A binder for this YeaH/YhbH family protein from Pseudomonadota has to cover an extended surface where aliphatic and aromatic side chains lie interspersed with charged ones. The chemical problem is to bury the hydrophobic parts without leaving nearby charges cut off from both water and a partner. The binder here is a 64-residue minibinder with two helices joined by a loop.

Target sequence: MESEPETTQLRLEITQLELRLKRIPFLDPIDLRFRGRVRVPVPASQAVMFCLMDVSGSMDQERKDLSKRFFILLYLFLTRHYEKIDIVFIRHHTQAQEVDEDQFFHATESGGTVVSSALVLMHQIMLARYPSGEWNIYGAQASDGDNFTNDSAKCRELLAVKILPLVRYFAYVQVAQEEQNLWGEYEKLLEQQTNFAMRKVSDASEIYPVFRNLFKKEGVDA

Starting binder sequence: NEPDYEKEEKRMKKMLKGYEEHLKKHPSEEDKGFDDDAREYNKTKIELFRKKKELQELERKMAQ

Here is the predicted structure of the unmutated complex.
């Protein structure tokens, strides 16, 4: 009895907050054309976001900061569509490691680049913790594209065969303008992979336009 | 089954902190409107998660 007024007040406050959220023109809802090539018949209440960030020696602080802003925007986008969101942070150089938010955004490492190690780890975590029948899976990869010589074709194959069939969307953001071996291999995915997108970013002023382009309602529902 | 609103609140607070730190390093007048909307959205969503957690806890106590 005495707690019913408190419950009523909380429900009113929740309703008012929900109305405020609807008035904010931030990352309007994404349409169904971003479902990807594999139909995943998942009830739409939960999502997992995989954030893959290159922390090799060629990724200076500015490039890492650009990458972090992109990942933050992707997270915020997902919060408009899902009430439950898990985030998996993967840092990579010659090897990949799952890390927590603090290690992802603040720690630095160096070394060479084997991008496929991050994709392998992502796939392993997907199979172990995030079955595609229960989770809407999203992936984002940030790198300068400078990868070990023979590894980029392996990355393309891992995406095409193992990852893209199980995810709603995967975006590659290159934080360097030079076309590198990874960019060239990933471009081959665009012909047949409708849930894959890629863009280059060179400075902070480009991030929002690039983000909108990646998640814009491109083309028609057909 | 039910969303863990405490977990979502904590995660969103961390993401907002990272976003604010980034904006201090990379200010952009072109993006000011977007950044203001993002801040308002994040703060409002954080408060929403907090209130939903409070309701969830209150309803759980009433069911005991």
């Amino acid at each position: 009895m005495e707690s019913e007024p408190e419950t009523t007040q909380l429900r009113l406050e929740i309703t008012q907050l929900e109305l405020r959220l609807k008035r904010i023109p931030f990352l309007d809802p994404i349409d169904l054309r971003f479902r990807g090539r594999v139909r995943v018949p998942v009830p739409a209440s939960q999502a997992v976001m995989f954030c893959l960030m290159d922390v090799s020696g060629s990724m200076d602080q500015e490039r890492k900061d650009l990458s972090k802003r992109f990942f933050i925007l992707l997270y915020l986008f997902l919060t408009r569509h899902y009430e439950k969101i898990d985030i998996v942070f993967i840092r990579h150089h010659t090897q990949a490691q799952e890390v927590d938010e603090d290690q992802f955004f603040h720690a630095t490492e160096s070394g060479g680049t084997v991008v496929s190690s991050a994709l392998v780890l992502m796939h392993q975590i997907m199979l172990a913790r995030y079955p595609s029948g229960e989770w809407n899976i999203y992936g984002a990869q940030a790198s300068d594209g400078d990868n070990f010589t023979n590894d980029s074709a392996k990355c393309r194959e891992l995406l095409a065969v193992k990852i893209l069939p199980l995810v709603r969307y995967f975006a590659y953001v290159q934080v360097a303008q030079e076309e590198q071996n990874l960019w060239g291999e990933y471009e081959k995915l665009l012909e047949q992979q409708t849930n894959f997108a890629m863009r280059k970013v060179s400075d902070a002023s480009e991030i929002y336009p690039v983000f909108r382009n990646l998640f814009k309602k491109e083309g028609v529902d057909a | 089954n039910e969303p863990d609103y405490e977990k979502e609140e904590k995660r969103m607070k961390k993401m907002l902190k990272g976003y604010e730190e980034h904006l201090k390093k990379h200010p952009s007048e072109e993006d000011k409107g977007f950044d203001d909307d993002a801040r308002e959205y994040n703060k409002t969503k954080i408060e929403l998660f907090r209130k939903k957690k409070e309701l969830q806890e209150l309803e759980r106590k009433m069911a005991q």

Every structure here is predicted, and every binding outcome is inferred from those models rather than measured.

At the start, the binder's first helix lays Met15 and Tyr19 against target Ile72, then runs toward target Asp65 and Arg69. Its second helix sets Phe34 and Tyr41 against the target loop around Phe26, and continues along the target's N-terminal helix with Leu48, Leu55 and Leu58. Each trial mutates the current lead, which is initially this starting design.

The first trial, p.Tyr41Leu, is predicted to be a wash. The binder's tyrosine lies against target Leu21, Ile24, Phe26 and Arg80 and hydrogen-bonds to Thr79. Leucine keeps only Ile24 and Phe26 of these but adds target Leu76, which may offset the losses. The starting design remains the current lead.

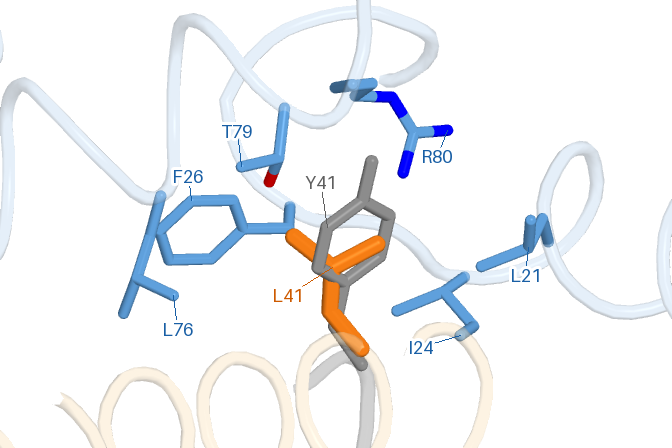
The p.Tyr41Leu site, with the old side chain in gray, the new one in orange, and target residues including Ile24, Phe26, Leu76 and Thr79 in blue. The close-ups each come from a single predicted structure, whose polar contacts are dashed; the description keeps to bonds found in a majority of the models.

Computationally, the binder carrying p.Glu47Val/p.Met62Leu binds comparably to the current lead. Both second-helix positions keep their partners, target Leu17 for residue 47 and target Ser3 for residue 62. Elsewhere, binder Phe34 gains target Leu27, while binder Thr44 loses its hydrogen bond to target Arg20. Neither mutation is kept.

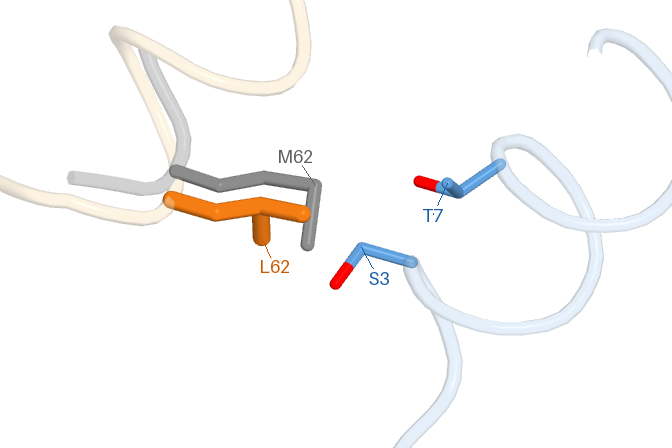
The p.Met62Leu mutation beside target Ser3 and Thr7.

With p.Gly18Thr/p.His22Leu, the binder is predicted to hold the target more firmly. In the first helix, Gly18 only grazes target Ile72, whereas threonine rests against both Ile72 and Phe105. Leucine at 22 gives up histidine's hydrogen bonds to target Arg69 and the Asp65 backbone, but stays against both residues and adds Lys68. Better nonpolar packing plausibly outweighs the lost bonds, though neither mutation can be credited alone. Both are carried forward in the current lead.

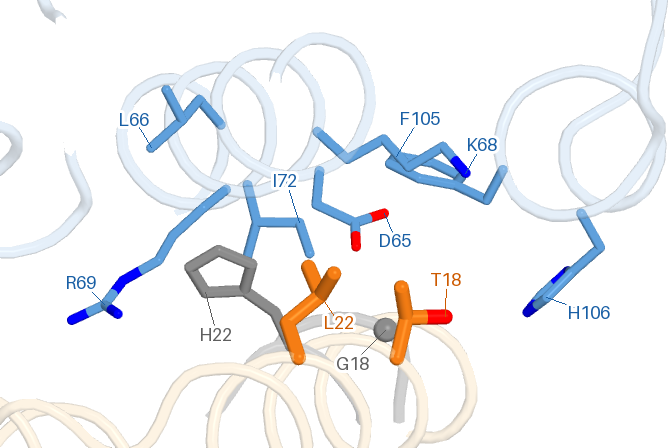
The p.Gly18Thr/p.His22Leu pair with target Asp65, Lys68, Arg69, Ile72 and Phe105.

All told, the p.Asp31Ile variant is expected to bind no differently. Early in the second helix, the binder's aspartate hardly reaches target Ser205, and isoleucine makes fuller contact with it. A small polar partner probably offers a hydrophobic side chain little reward, and the mutation is set aside.

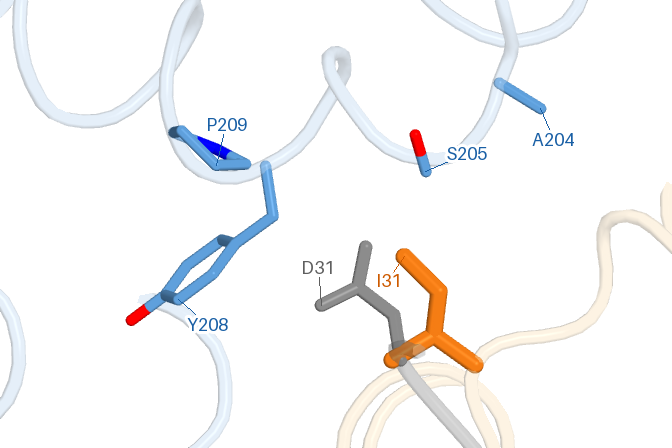
The p.Asp31Ile mutation near target Ala204, Ser205, Tyr208 and Pro209.

Compared with the current lead, p.Leu48Val produces equivalent modelled binding. The binder's leucine spans Ile14, Leu17 and Glu18 on the target's N-terminal helix, and the shorter valine lets go of Ile14. Binder Lys51, Lys52 and Leu55 also cover that residue, which may cushion the loss. Leucine stays.

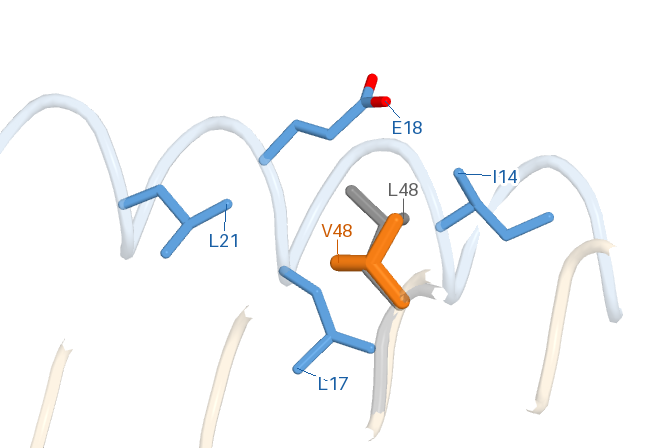
The p.Leu48Val mutation facing target Ile14, Leu17, Glu18 and Leu21.

As for p.Glu59Asp, it leaves predicted affinity as it is. Near the end of the binder's second helix, either acid forms a salt bridge with target Arg11, so the pairing appears to tolerate a shorter side chain. The current lead is unchanged.

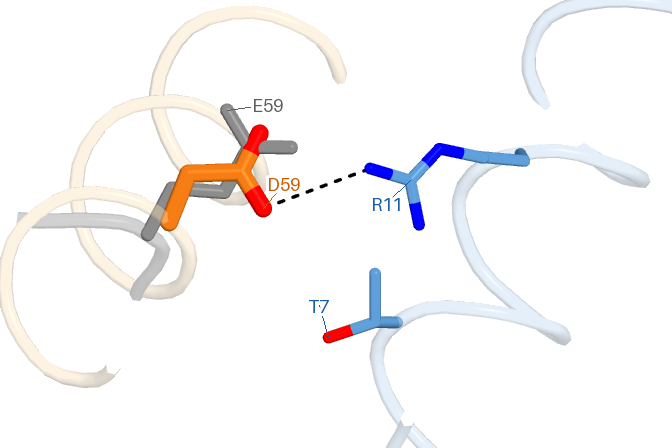
The p.Glu59Asp mutation with target Thr7 and Arg11.

In the models, p.Thr18Asp/p.Tyr19Phe is a probable wash. Aspartate trades threonine's contacts with target Ile72 and Phe105 for a salt bridge to target Lys68, but also sits near the like charge of target Glu101. Phenylalanine keeps target Ile72 and loses Arg69. Gains and costs may cancel, and the pair is not retained.

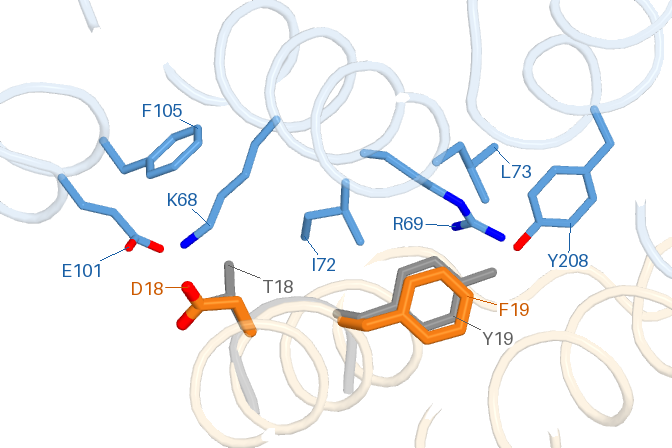
The p.Thr18Asp/p.Tyr19Phe pair among target Lys68, Arg69, Ile72, Glu101 and Phe105.

The binder carrying p.Tyr41Asp/p.Leu58His is computed to bind about as well as the current lead. Aspartate replaces the tyrosine's broad packing and hydrogen bonds with a salt bridge to target Arg80. Histidine at 58 loses target Thr7 but stays against Glu6 and hydrogen-bonds to it. The new polar interactions may compensate, although the contacts do not really explain why losing so much packing costs so little. Both mutations are dropped.

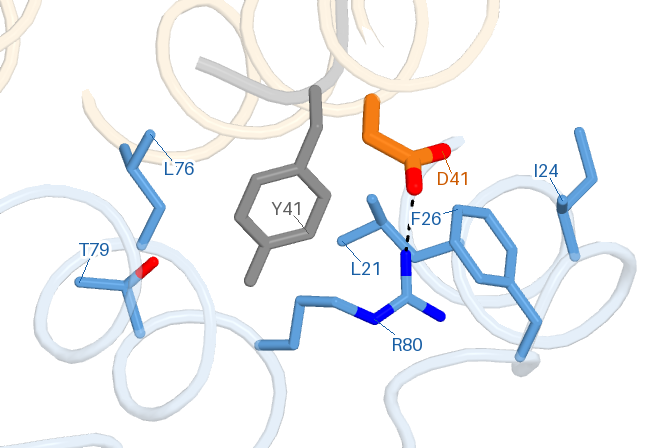
The p.Tyr41Asp mutation with target Leu21, Ile24, Phe26, Thr79 and Arg80.

With p.Asp31Ser, the modelled binder holds the target more firmly. Where aspartate merely brushes target Ser205, serine hydrogen-bonds to target Arg69. Isoleucine also removes the charge here and brings no gain, so the likelier explanation is a small hydroxyl-bearing side chain suitably placed for the arginine. Ser31 joins the current lead.

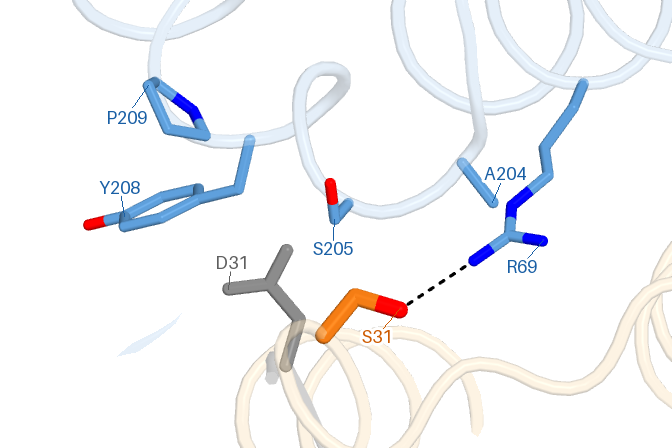
The p.Asp31Ser mutation with target Arg69, Ser205 and Tyr208.

Taken together, p.Leu22Phe/p.Lys25Glu gives a variant predicted to bind more weakly. Phenylalanine keeps target Asp65 and Arg69 but loses Lys68. At binder position 25, a salt bridge to target Asp65 becomes a close approach between acids, and farther off, binder Tyr41 loses its hydrogen bond to target Thr79. Repulsion is a plausible cause, but it cannot be separated from the effect of the larger ring. The current lead stands.

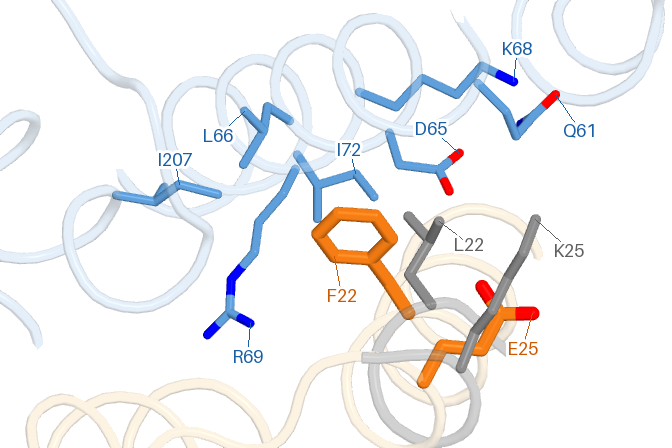
The p.Leu22Phe/p.Lys25Glu pair opposite target Asp65, Lys68 and Arg69.

Set against the current lead, p.Leu22His/p.His26Asn produces looser computed binding. Histidine at 22 touches target Asp65 and Lys68 but misses Arg69. In the binder's loop, His26 hydrogen-bonds to target Asp65 and makes a backbone hydrogen bond with Arg69, while asparagine loses both and leans on target Ala204. Binder Tyr41 also loses hydrogen bonds. A poorer fit around the charged patch may be responsible, with each mutation's share unknown, and neither is kept.

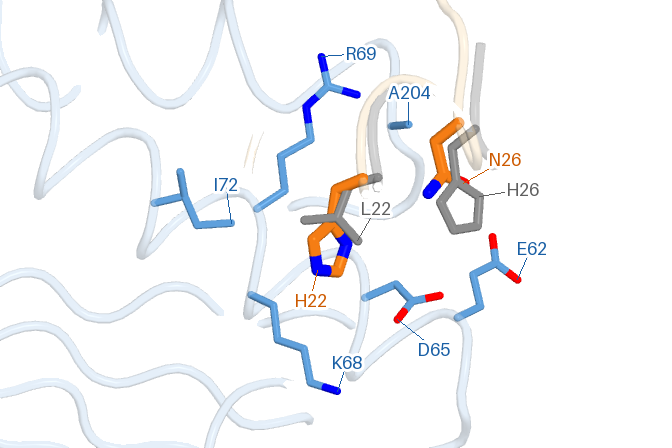
The p.Leu22His/p.His26Asn pair with target Asp65, Lys68, Arg69 and Ala204.

Turning to p.Asn42Ala, this mutation improves predicted affinity. The second-helix asparagine sits against target Leu76, which alanine scarcely reaches. Meanwhile, binder Met12 gains target Leu76 and Thr79, and binder Asp37 gains target Phe26. Removing a polar amide from beside a leucine may ease burial and let neighbouring side chains settle closer. Ala42 is carried into the current lead.

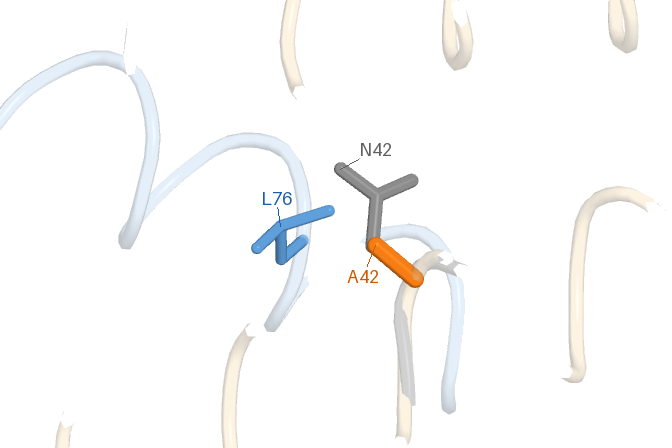
The p.Asn42Ala mutation next to target Leu76.

The prediction for p.Glu40Arg is a probable wash. Either binder side chain lies against Ile24 in the target's loop, presumably through its aliphatic stem, which would explain the indifference to charge. Glutamate stays.

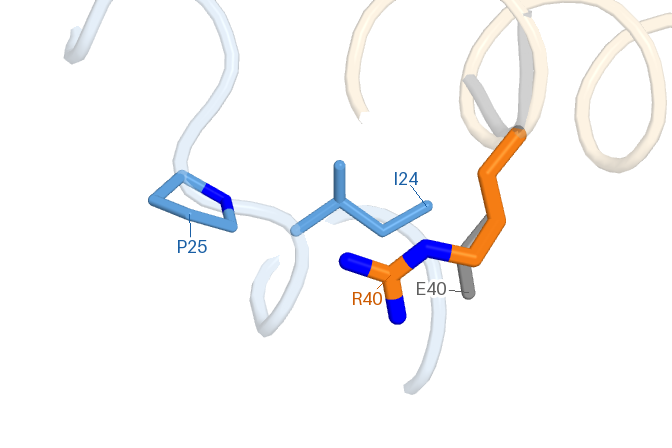
The p.Glu40Arg mutation beside target Ile24 and Pro25.

Computationally, the p.Thr18Trp binder is on a par with the current lead. The indole keeps target Phe105 and exchanges Ile72 for His106, while binder Lys14 gains a salt bridge to target Glu101. The extra bulk seems to shift the contact without improving it, so threonine is retained.

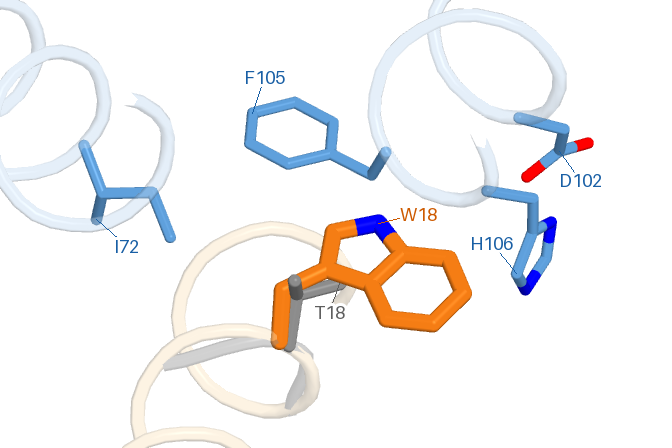
The p.Thr18Trp mutation with target Ile72, Asp102, Phe105 and His106.

With p.His26Arg, the binder is expected to hold the target just as firmly. Arginine turns the hydrogen bond to target Asp65 into a salt bridge, and preserves both the contact with target Glu62 and the backbone hydrogen bond with Arg69. Unlike asparagine, it appears to do histidine's job in the loop. The current lead keeps histidine.

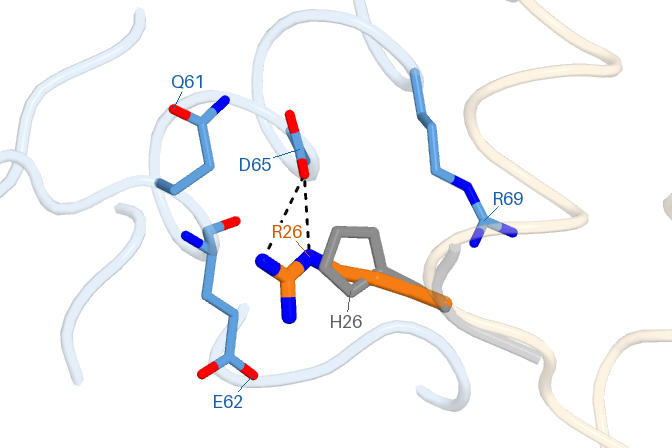
The p.His26Arg mutation near target Gln61, Glu62, Asp65 and Arg69.

Tried again on the current lead, p.Leu48Val binds no differently in the prediction. This time valine keeps only target Leu17, losing both Ile14 and Glu18. The leucine's longer reach seems dispensable in either background, but shortening it gains nothing, and it stays.

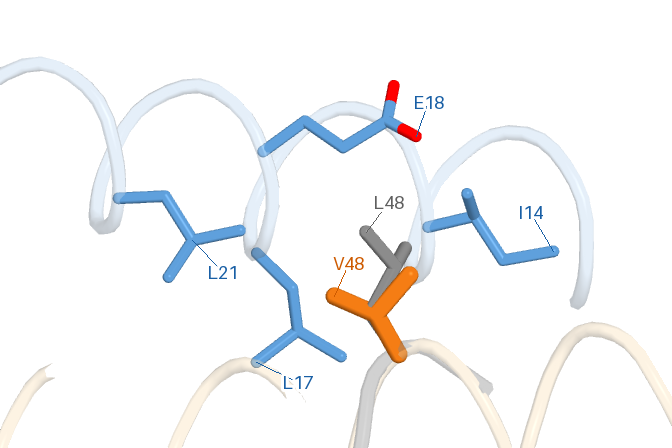
The p.Leu48Val mutation alongside target Ile14, Leu17, Glu18 and Leu21.

Relative to the current lead, p.Asp37Glu gives equivalent predicted binding. Both binder acids rest against Pro25 and Phe26 of the target's loop, and the added methylene finds no new partner. The mutation is not adopted.

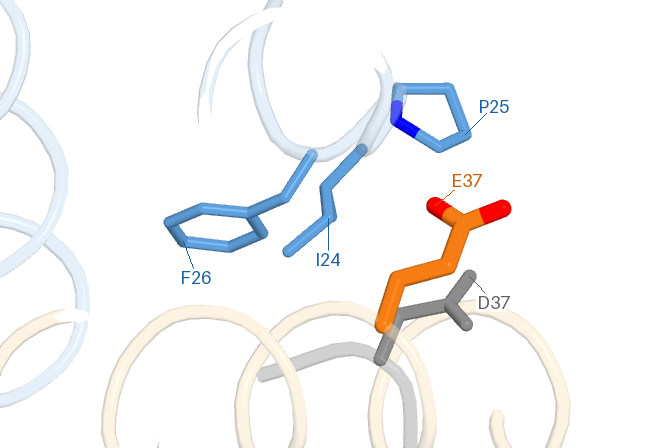
The p.Asp37Glu mutation with target Ile24, Pro25 and Phe26.

As for p.Glu21Thr/p.Glu54Ser, it leaves computed affinity about where it is. Binder Glu21 only skims target His106, and threonine makes no lasting contact. Serine at 54 still touches target Leu10, as glutamate does. Both positions look peripheral, and neither mutation is kept.

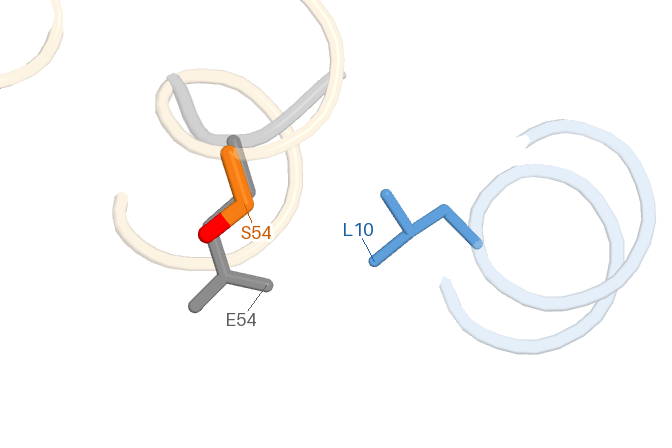
The p.Glu54Ser mutation beside target Leu10.

The best design of the series carries p.Gly18Thr/p.His22Leu/p.Asp31Ser/p.Asn42Ala. It ranks far above the start in predicted binding, and its interface is modelled with confidence.

Final binder sequence: NEPDYEKEEKRMKKMLKTYEELLKKHPSEESKGFDDDAREYAKTKIELFRKKKELQELERKMAQ

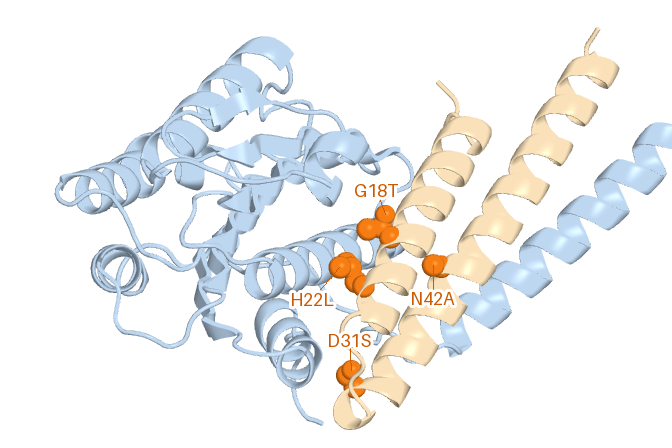
The whole final complex, with the target in pale blue, the binder in pale orange and the side chains that differ from the start as orange spheres.

The predictions favor a binder that covers the target's hydrophobic surface while keeping polar partners around target Asp65 and Arg69. In the final model, binder Met12, Met15 and Tyr19 cover the region of target Ile72 and Tyr75, binder Phe34 lies among target Phe26, Leu73 and Tyr208, and binder Leu55 meets the N-terminal helix, flanked by salt bridges. Apart from Tyr19, these residues are never varied, so their importance rests on contacts alone.

Among the binder positions tested, the predictions favor threonine at 18 together with leucine at 22, a small hydrogen-bonding serine at 31, and alanine at 42 beside target Leu76. They also support keeping lysine at 25 and histidine or arginine at 26, facing target Asp65. Binder positions 37, 40, 48 and 59 tolerate the substitutions tried, as does 41 despite its broad contacts, and extra bulk at 18 or a hydrophobic side chain at 31 brings no predicted gain. What the models advise against is disturbing the end of the first helix and the loop, where replacing Leu22 lowers predicted binding when combined with either an acid at 25 or a residue at 26 that lets go of target Asp65 and Arg69.